# Nanobody design against a ribbon-helix-helix protein

The target, a ribbon-helix-helix domain-containing protein from Rhodospirillales: MSTGPQISKRSIRLLGHPTSVSLEDAFWQALAEIAAAQGRTVTALIADIDRTRSGEKDKNLSSLLRVYALQWYQQQVSSMARTSFSPNSSSHSSNRS

The starting nanobody, numbered sequentially along the chain: QVQLQESGGGLVQAGGSLRLSCAASGNIRSNDIMGWYRQAPGKEREFVASITSFGGTYYADSVKGRFTISRDNAKNTVYLQMNSLKPEDTAVYYCAVKTPDWRSDRDYPPYWGQGTQVTVSS

Folding the sequences together gives this model.
């Protein structure tokens, strides 16, 4: 079994221009999960992320995608934890993974 | 393989409410996305709402504020509470379970239920 993360390269069309994106397979899978949850394609998701970084366009797109994926999952976890502000909710937070 | 059974459809007057249920059985995976799609006569099946294993919810713009998706993890059941129904909501509603796999074609279809008819009269 491979011991390191495998990096895969895909060509993504952004505003009519093919853009090469390289990400570890785990991050490609994360983006697929996020896009599926939002009812849209991975290409559409990436285009939105690229568009929202307009003042930071010199930053590496792959790096922004990794950070986006991490922050998306962090937000999901934080939303679950937010119910613990109530004492009753924190006792209920033992509801499983 | 996944089996999906919807219930709760029917005829309702505009402004009314319905609650759809979908029981899932079989090989449900931890990263599966559960959701609802709908198909009106002569139209393509369109996304309505989804819920992740983390409880995150997503809605089509046409239903935001009126529909609420929820799930009961113990029963592998997803629900769609539909309020303030409009004639435009008339469609067959399909429960869906999608196992995202980035190596697959992005248009890879989910597992589908049989569908349940929702008819909203004006």
């Amino acid at each position: 079994m491979s011991t390191g993360p495998q990096i895969s390269k895909r060509s993504i069309r952004l505003l009519g221009h093919p853009t090469s994106v390289s990400l570890e397979d785990a991050f490609w899978q994360a983006l697929a999960e996020i896009a599926a949850a939002q009812g849209r394609t991975v290409t559409a998701l990436i285009a939105d992320i690229d568009r929202t970084r307009s003042g930071e366009k010199d930053k590496n797109l792959s790096s922004l995608l990794r950070v986006y994926a991490l922050q998306w999952y962090q937000q999901q976890v934080s939303s679950m934890a937010r119910t613990s502000f109530s004492p009753n909710s924190s006792s209920h937070s033992s509801n499983r993974s | 393989q996944v089996q999906l059974q919807e219930s709760g459809g029917g005829l309702v007057q505009a402004g009314g409410s319905l609650r759809l249920s979908c029981a899932a059985s079989g090989n449900i995976r931890s990263n599966d996305i559960m959701g609802w799609y709908r198909q009106a006569p002569g139209k393509e099946r369109e996304f309505v709402a989804s819920i992740t294993s983390f409880g995150g919810t997503y809605y089509a713009d046409s239903v935001k504020g009126r529909f609420t998706i929820s799930r009961d993890n113990a029963k592998n059941t997803v629900y769609l509470q539909m309020n303030s129904l409009k004639p435009e909501d008339t469609a067959v509603y399909y429960c869906a379970v999608k196992t995202p796999d980035w190596r697959s074609d992005r248009d890879y279809p989910p597992y589908w239920g049989q569908g349940t008819q929702v008819t909203v009269s004006s």

All structures and changes in binding described here are computed predictions, and none has been checked by experiment.

## The binding loops

What happens with Ile33Tyr + Phe54Leu? Binder Ile33, in CDR1, rests against target Ala36 and Ala37, while Phe54, in CDR2, lies against target Tyr73, Gln76 and Met80.

Prediction: The pair is harmless, with little change in modelled affinity. Tyr33 keeps the alanine contacts, while Leu54 only grazes target Gln76 and Met80. Their separate effects cannot be read from this design, and the starting sequence remains the parent, the best design so far.

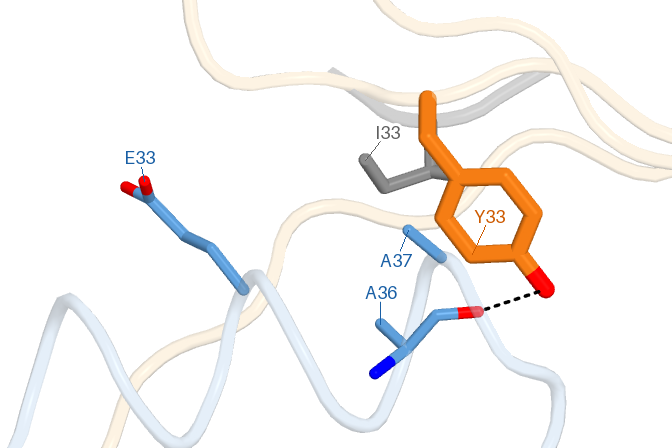
Ile33Tyr near target Glu33, Ala36 and Ala37, with the old side chain gray, the new one orange and target residues blue. In every panel, a dashed line is a polar contact in that particular model; the text follows the consensus of the predictions, so the two can differ.

How does Phe54Ser + Tyr58Ile fare? Alongside binder Phe54, CDR2's Tyr58 touches target Ala37, Gln38 and Trp72, hydrogen bonding to the tryptophan.

Prediction: Predicted affinity is much lower, and the complex cannot be modelled reliably. Removing both rings probably strips away too much contact surface, though neither substitution can be singled out.

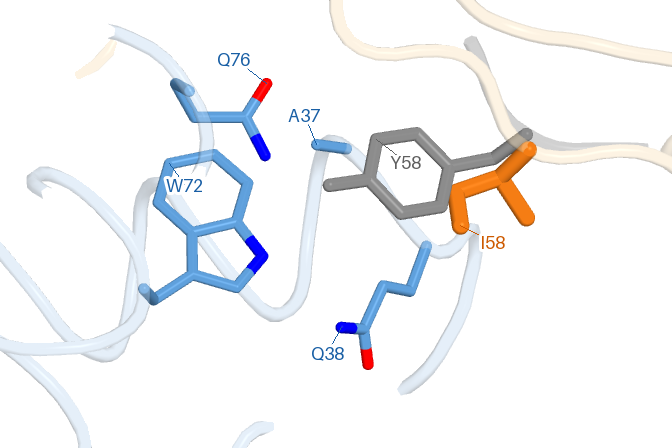
Tyr58Ile laid onto the parent's pose, near target Ala37, Gln38, Trp72 and Gln76.

What does Asp101Thr do? This CDR3 aspartate only brushes target Gln29.

Prediction: It is expected to reduce affinity, and no dependable pose emerges. So slight a contact does not explain the loss; the aspartate may help shape its own loop.

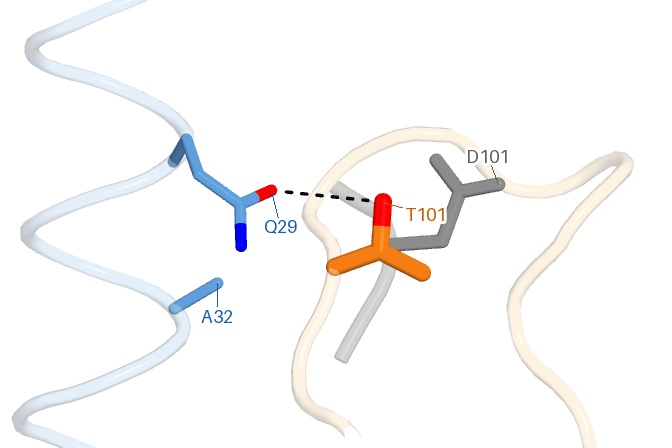
Asp101Thr near target Gln29 and Ala32.

What about Gly56Thr + Trp102Val? Binder Gly56, in CDR2, grazes target Gln76. Trp102, in CDR3, spans the target's strand residues Ser8 and Arg10 and helical Asp25, Trp28 and Gln29, with a backbone hydrogen bond to Gln29.

Prediction: The combination is predicted to be very harmful, leaving the binder's placement uncertain. Valine could hardly cover the same surface as tryptophan, but crowding at position 56 may also contribute.

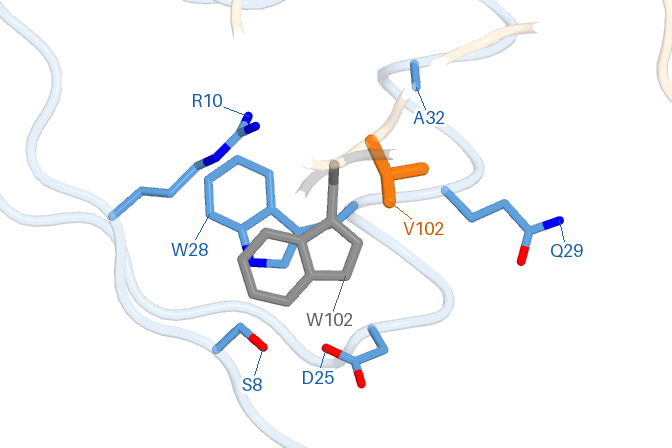
Trp102Val near target Ser8, Arg10, Asp25, Trp28 and Gln29.

## CDR2 and the target's helices

What follows from Ser53Arg + Tyr58Trp? Binder Ser53 has no lasting contact with the target, whereas Tyr58 touches target Ala37 and Gln38 and hydrogen bonds to Trp72.

Prediction: Together they are expected to enhance affinity, and this design becomes the parent. Arg53 forms a salt bridge with target Glu33, while Trp58 retains only the Gln38 contact. The new charge pair plausibly outweighs the lost contacts.

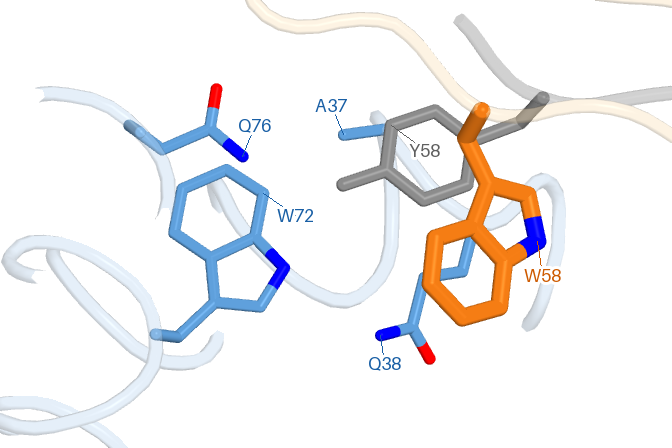
Tyr58Trp near target Ala37, Gln38, Trp72 and Gln76.

What if Trp58Tyr restores the original residue? The parent's Trp58 leans on target Gln38 alone.

Prediction: Predicted affinity is higher, making this the new parent. Tyr58 regains target Ala37 and the hydrogen bond to Trp72, suggesting that its hydroxyl-bearing ring fits better than the bulkier indole. Only Ser53Arg now differs from the start, so the gain so far belongs to that substitution.

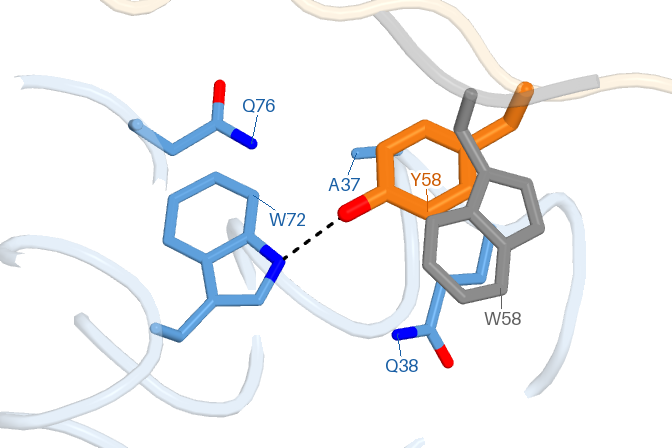
Trp58Tyr near target Ala37, Gln38, Trp72 and Gln76.

How does Phe54Leu behave on its own? In this parent, binder Phe54 nestles against target Tyr73, Gln76, Val77 and Met80.

Prediction: Here it is predicted to be harmful. Leu54 reaches only target Gln76 and Met80. Binder Tyr58 gains a hydrogen bond to target Gln76, but the Arg53 salt bridge goes, as does binder Lys98's contact with target Ala36. Leucine seems to cover this patch less fully. Its earlier tolerance came alongside Ile33Tyr, with no Arg53 bridge to lose.

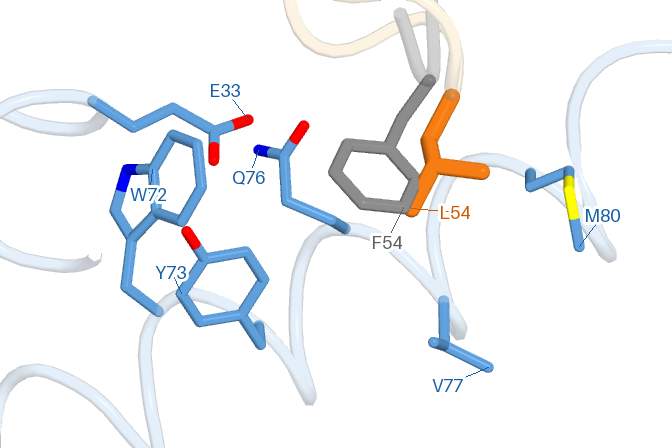
Phe54Leu near target Tyr73, Gln76, Val77 and Met80.

What does Phe54Ala + Tyr58Phe do? It removes the binder ring lying against target Tyr73 and Met80, and the hydroxyl of the tyrosine that hydrogen bonds to target Trp72.

Prediction: The pair is expected to reduce affinity. Ala54 scarcely reaches target Met80, and Phe58 touches Ala37 and Trp72 without the hydrogen bond. Binder Thr52 loses its contact with target Trp72 and its hydrogen bond to Gln76, and the Arg53 bridge breaks. Either substitution could be loosening CDR2.

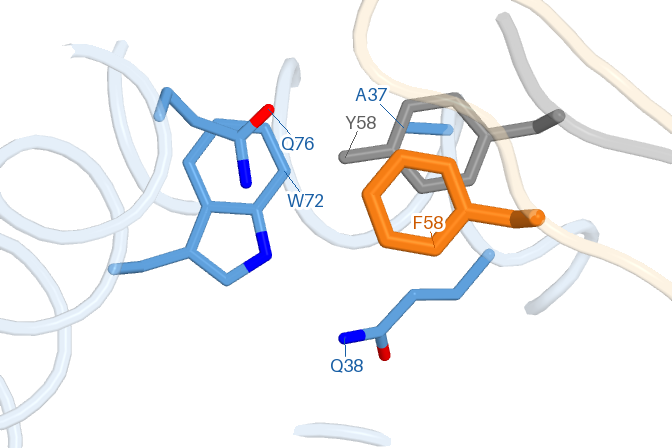
Tyr58Phe near target Ala37, Gln38, Trp72 and Gln76.

What about Phe54His, a smaller, more polar ring in place of the one touching target Tyr73, Gln76, Val77 and Met80?

Prediction: Predicted affinity is lower. The binder shifts and His54 finds no stable contact. Binder Thr52 leaves target Trp72, and the Arg53 bridge is lost. A ring alone seems insufficient on this largely nonpolar patch.

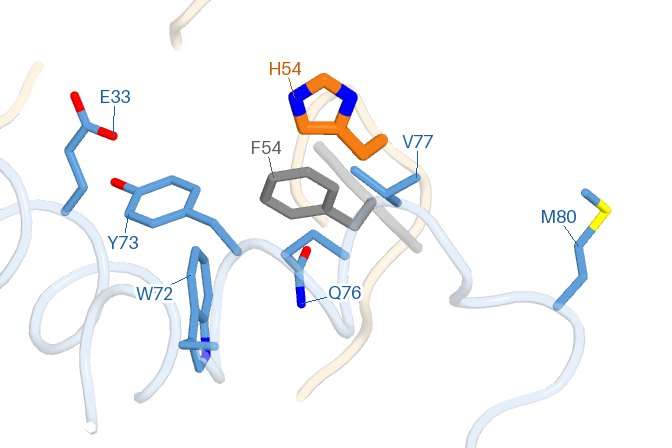
Phe54His near target Tyr73, Gln76, Val77 and Met80.

How does Phe54Arg, which offers the same patch a long, charged side chain, compare with the parent?

Prediction: It is expected to reduce affinity sharply. Arg54 only skims target Tyr73 and Met80, and binder Thr52 and Arg53 lose their interactions. A charge is probably costly to bury here. Phenylalanine stays.

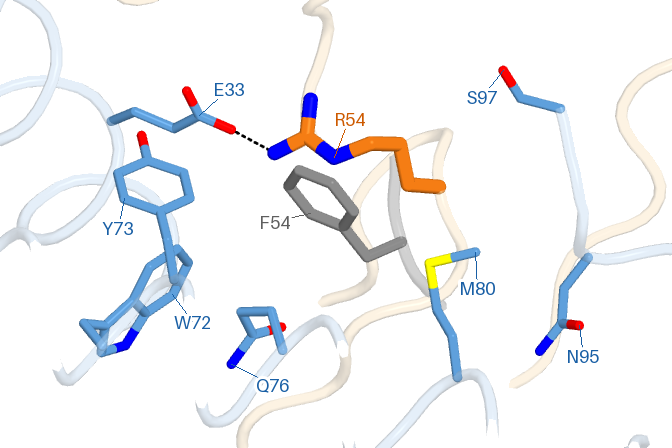
Phe54Arg near target Trp72, Tyr73, Gln76 and Met80.

## Around the interface rim

Does Asp105Thr matter? This CDR3 aspartate lightly touches target Arg10.

Prediction: It is predicted to be harmless but brings no clear gain, so the parent stands. Thr105 makes no persistent contact, suggesting that the aspartate contributes little despite the nearby opposite charge.

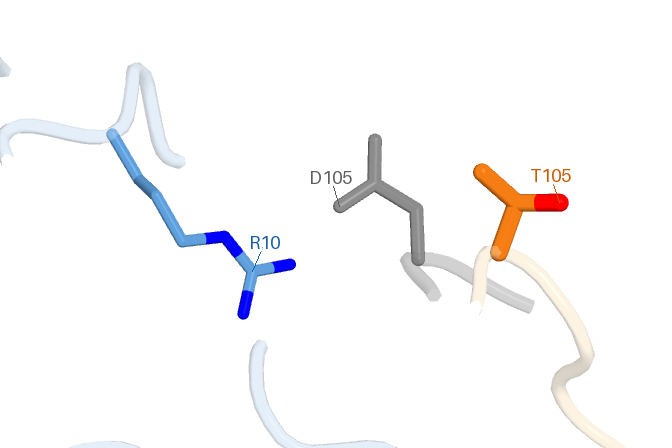
Asp105Thr near target Arg10.

What happens with Gly56Leu, where the binder's glycine just brushes target Gln76?

Prediction: Predicted affinity is far lower. The binder adopts a different pose, with Leu56 against target Leu70 and Tyr73. The original arrangement may lack room for a side chain or need glycine's backbone freedom. Either would also fit the design containing Gly56Thr.

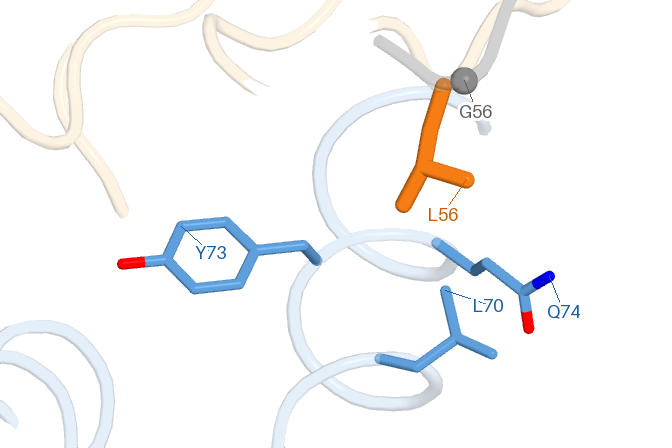
Gly56Leu near target Leu70, Tyr73 and Gln74, with the old binder laid onto the new pose.

What does Ile33Arg do to the binder position resting on target Ala36 and Ala37?

Prediction: The substitution is predicted to be harmful. Arg33 lies against target Glu33 and forms a salt bridge with it, but leaves the alanines. That glutamate already has binder Arg53 as a partner, so the added bridge probably cannot repay the lost nonpolar contact.

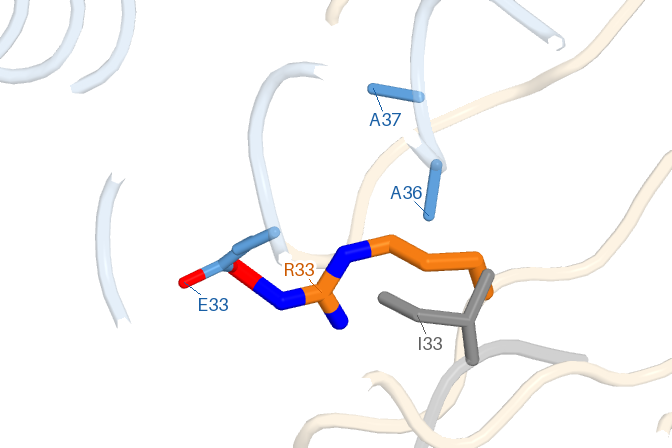
Ile33Arg near target Glu33, Ala36 and Ala37.

And Arg53Asn, which puts a neutral amide where the binder pairs with target Glu33?

Prediction: Predicted affinity is lower. Asn53 has no regular partner on the target. Hydrogen bonds appear from binder Asn31 to target Glu33 and from binder Tyr58 to target Gln76, but apparently do not replace the salt bridge.

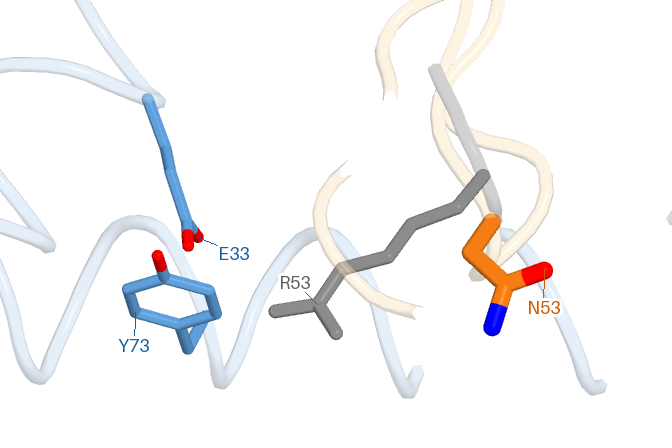
Arg53Asn near target Glu33 and Tyr73.

## CDR3 and the neighboring loops

What is the effect of Pro109Lys? This CDR3 proline makes no sustained contact with the target.

Prediction: It is predicted to be helpful, and the design becomes the parent. Lys109 also stays clear of the target, but binder Lys98 gains a hydrogen bond to the backbone of target Ala36. The effect looks indirect: removing proline's constraint may let the loop settle differently.

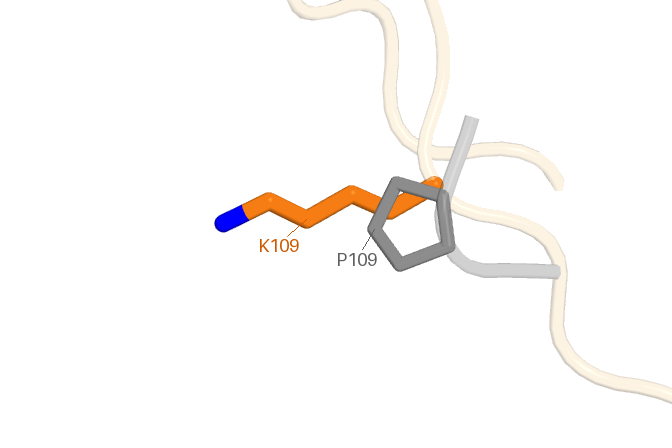
Pro109Lys, with no target residue close enough to be drawn.

How does Arg103Tyr fare? In CDR3, Arg103 forms a salt bridge with target Asp25.

Prediction: It is expected to reduce affinity. Tyr103 finds no partner and the pose shifts. Binder Pro100 loses target Ala32 and its backbone hydrogen bond to Gln29, and binder Phe54 leaves target Val77. New contacts, from binder Ile33 to target Glu33 and binder Tyr108 to target Ala32 and Glu33, do not compensate. The bridge probably helps position CDR3.

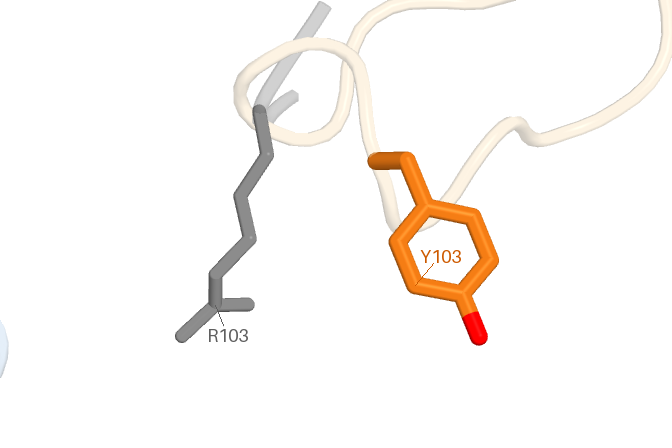
Arg103Tyr, with the old binder laid onto the new pose and no target residue close enough to be drawn.

What about Arg53Phe, an aromatic ring in place of the binder's charged partner for target Glu33?

Prediction: Predicted affinity is much lower. Phe53 fails to engage, and the binder shifts, bringing its Tyr108 against target Ala32, Glu33 and Ala36. Binder Phe54 loses target Tyr73 and Val77, and Lys98's hydrogen bond disappears. As with serine and asparagine, the missing positive charge is a likely cause.

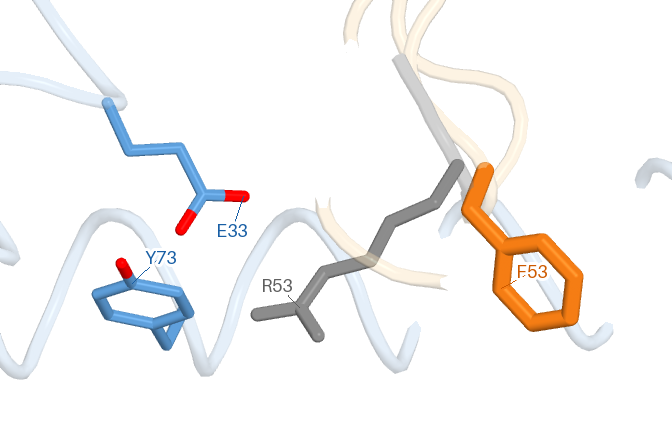
Arg53Phe near target Glu33 and Tyr73.

What follows from Ile33Trp + Thr52Tyr? Binder Ile33 touches target Ala36 and Ala37, while CDR2's Thr52 touches target Trp72 and hydrogen bonds to Gln76.

Prediction: The pair is predicted to be very harmful. Trp33 keeps the alanines and Tyr52 keeps Trp72, but the Gln76 bond goes. Although binder Asn31 gains a hydrogen bond to target Glu33, the Arg53 bridge breaks and binder Phe54 loses target Tyr73 and Val77. Added bulk may displace CDR2, with neither substitution's share known.

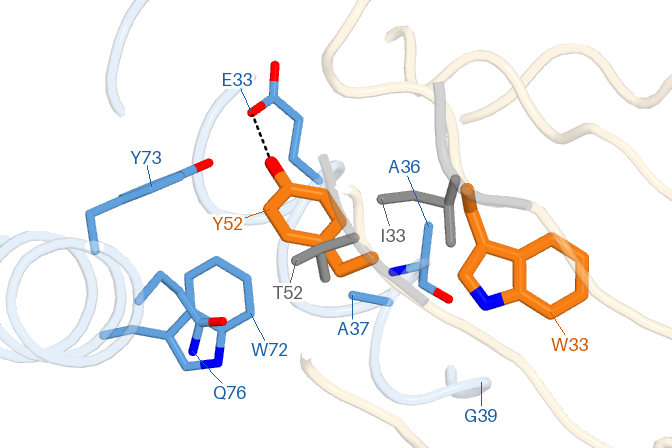
Ile33Trp + Thr52Tyr near target Ala36, Ala37, Trp72 and Gln76.

What does Asp101Glu do, lengthening a binder side chain that grazes target Gln29 and Ala32?

Prediction: It is expected to reduce affinity. Glu101 holds no contact and the pose shifts. Binder Pro100 loses target Ala32 and its Gln29 hydrogen bond, binder Phe54 trades target Val77 for Trp72, and binder Tyr108 meets target Ala32 and Glu33. Since threonine also fares worse, aspartate's particular geometry may matter beyond its charge.

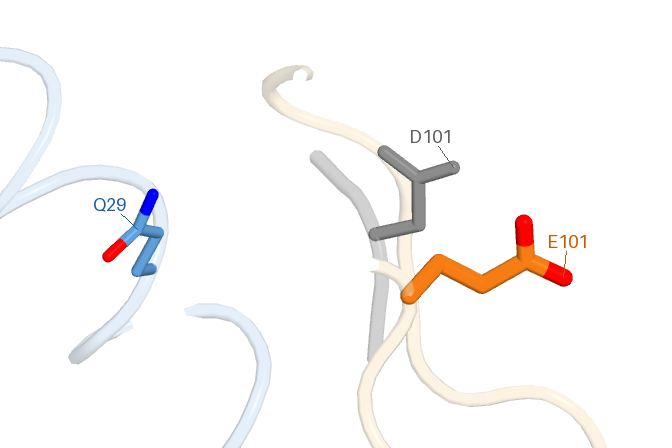
Asp101Glu near target Gln29.

## The whole interface

The best design overall carries Ser53Arg + Pro109Lys. Its predicted affinity is much higher than the starting nanobody's, and its interface is modelled with confidence.

Its sequence: QVQLQESGGGLVQAGGSLRLSCAASGNIRSNDIMGWYRQAPGKEREFVASITRFGGTYYADSVKGRFTISRDNAKNTVYLQMNSLKPEDTAVYYCAVKTPDWRSDRDYKPYWGQGTQVTVSS

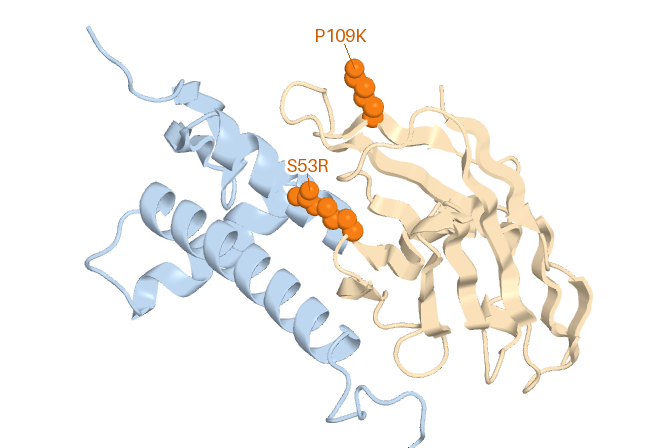
The final complex, with the target pale blue, the binder pale orange and side chains that differ from the start as orange spheres.

The predictions favor positive charges facing the target's acidic residues: binder Arg53 at Glu33 and Arg103 at Asp25. They favor a nonpolar ring, Phe54, against target Tyr73, Gln76, Val77 and Met80, supported by Tyr58 and Thr52 hydrogen bonding to target Trp72 and Gln76 respectively. Target Ala36 and Ala37 appear to suit a nonpolar partner such as binder Ile33, while binder Lys98 and Ser50 bond to their backbone.

In CDR3, Trp102 spans target strand and helix, Pro100 hydrogen bonds to target Gln29, and Asp107 pairs with target Arg10, although none of these binder positions is tested alone. Lysine is favored over proline at 109, and position 105 tolerates threonine.

The predictions argue against polar or charged residues at binder position 54, neutral ones at 53 or 103, arginine at 33, and enlarging 33 and 52 together. They also favor keeping Gly56 and Asp101, which hardly touch the target yet seem to hold their loops in place.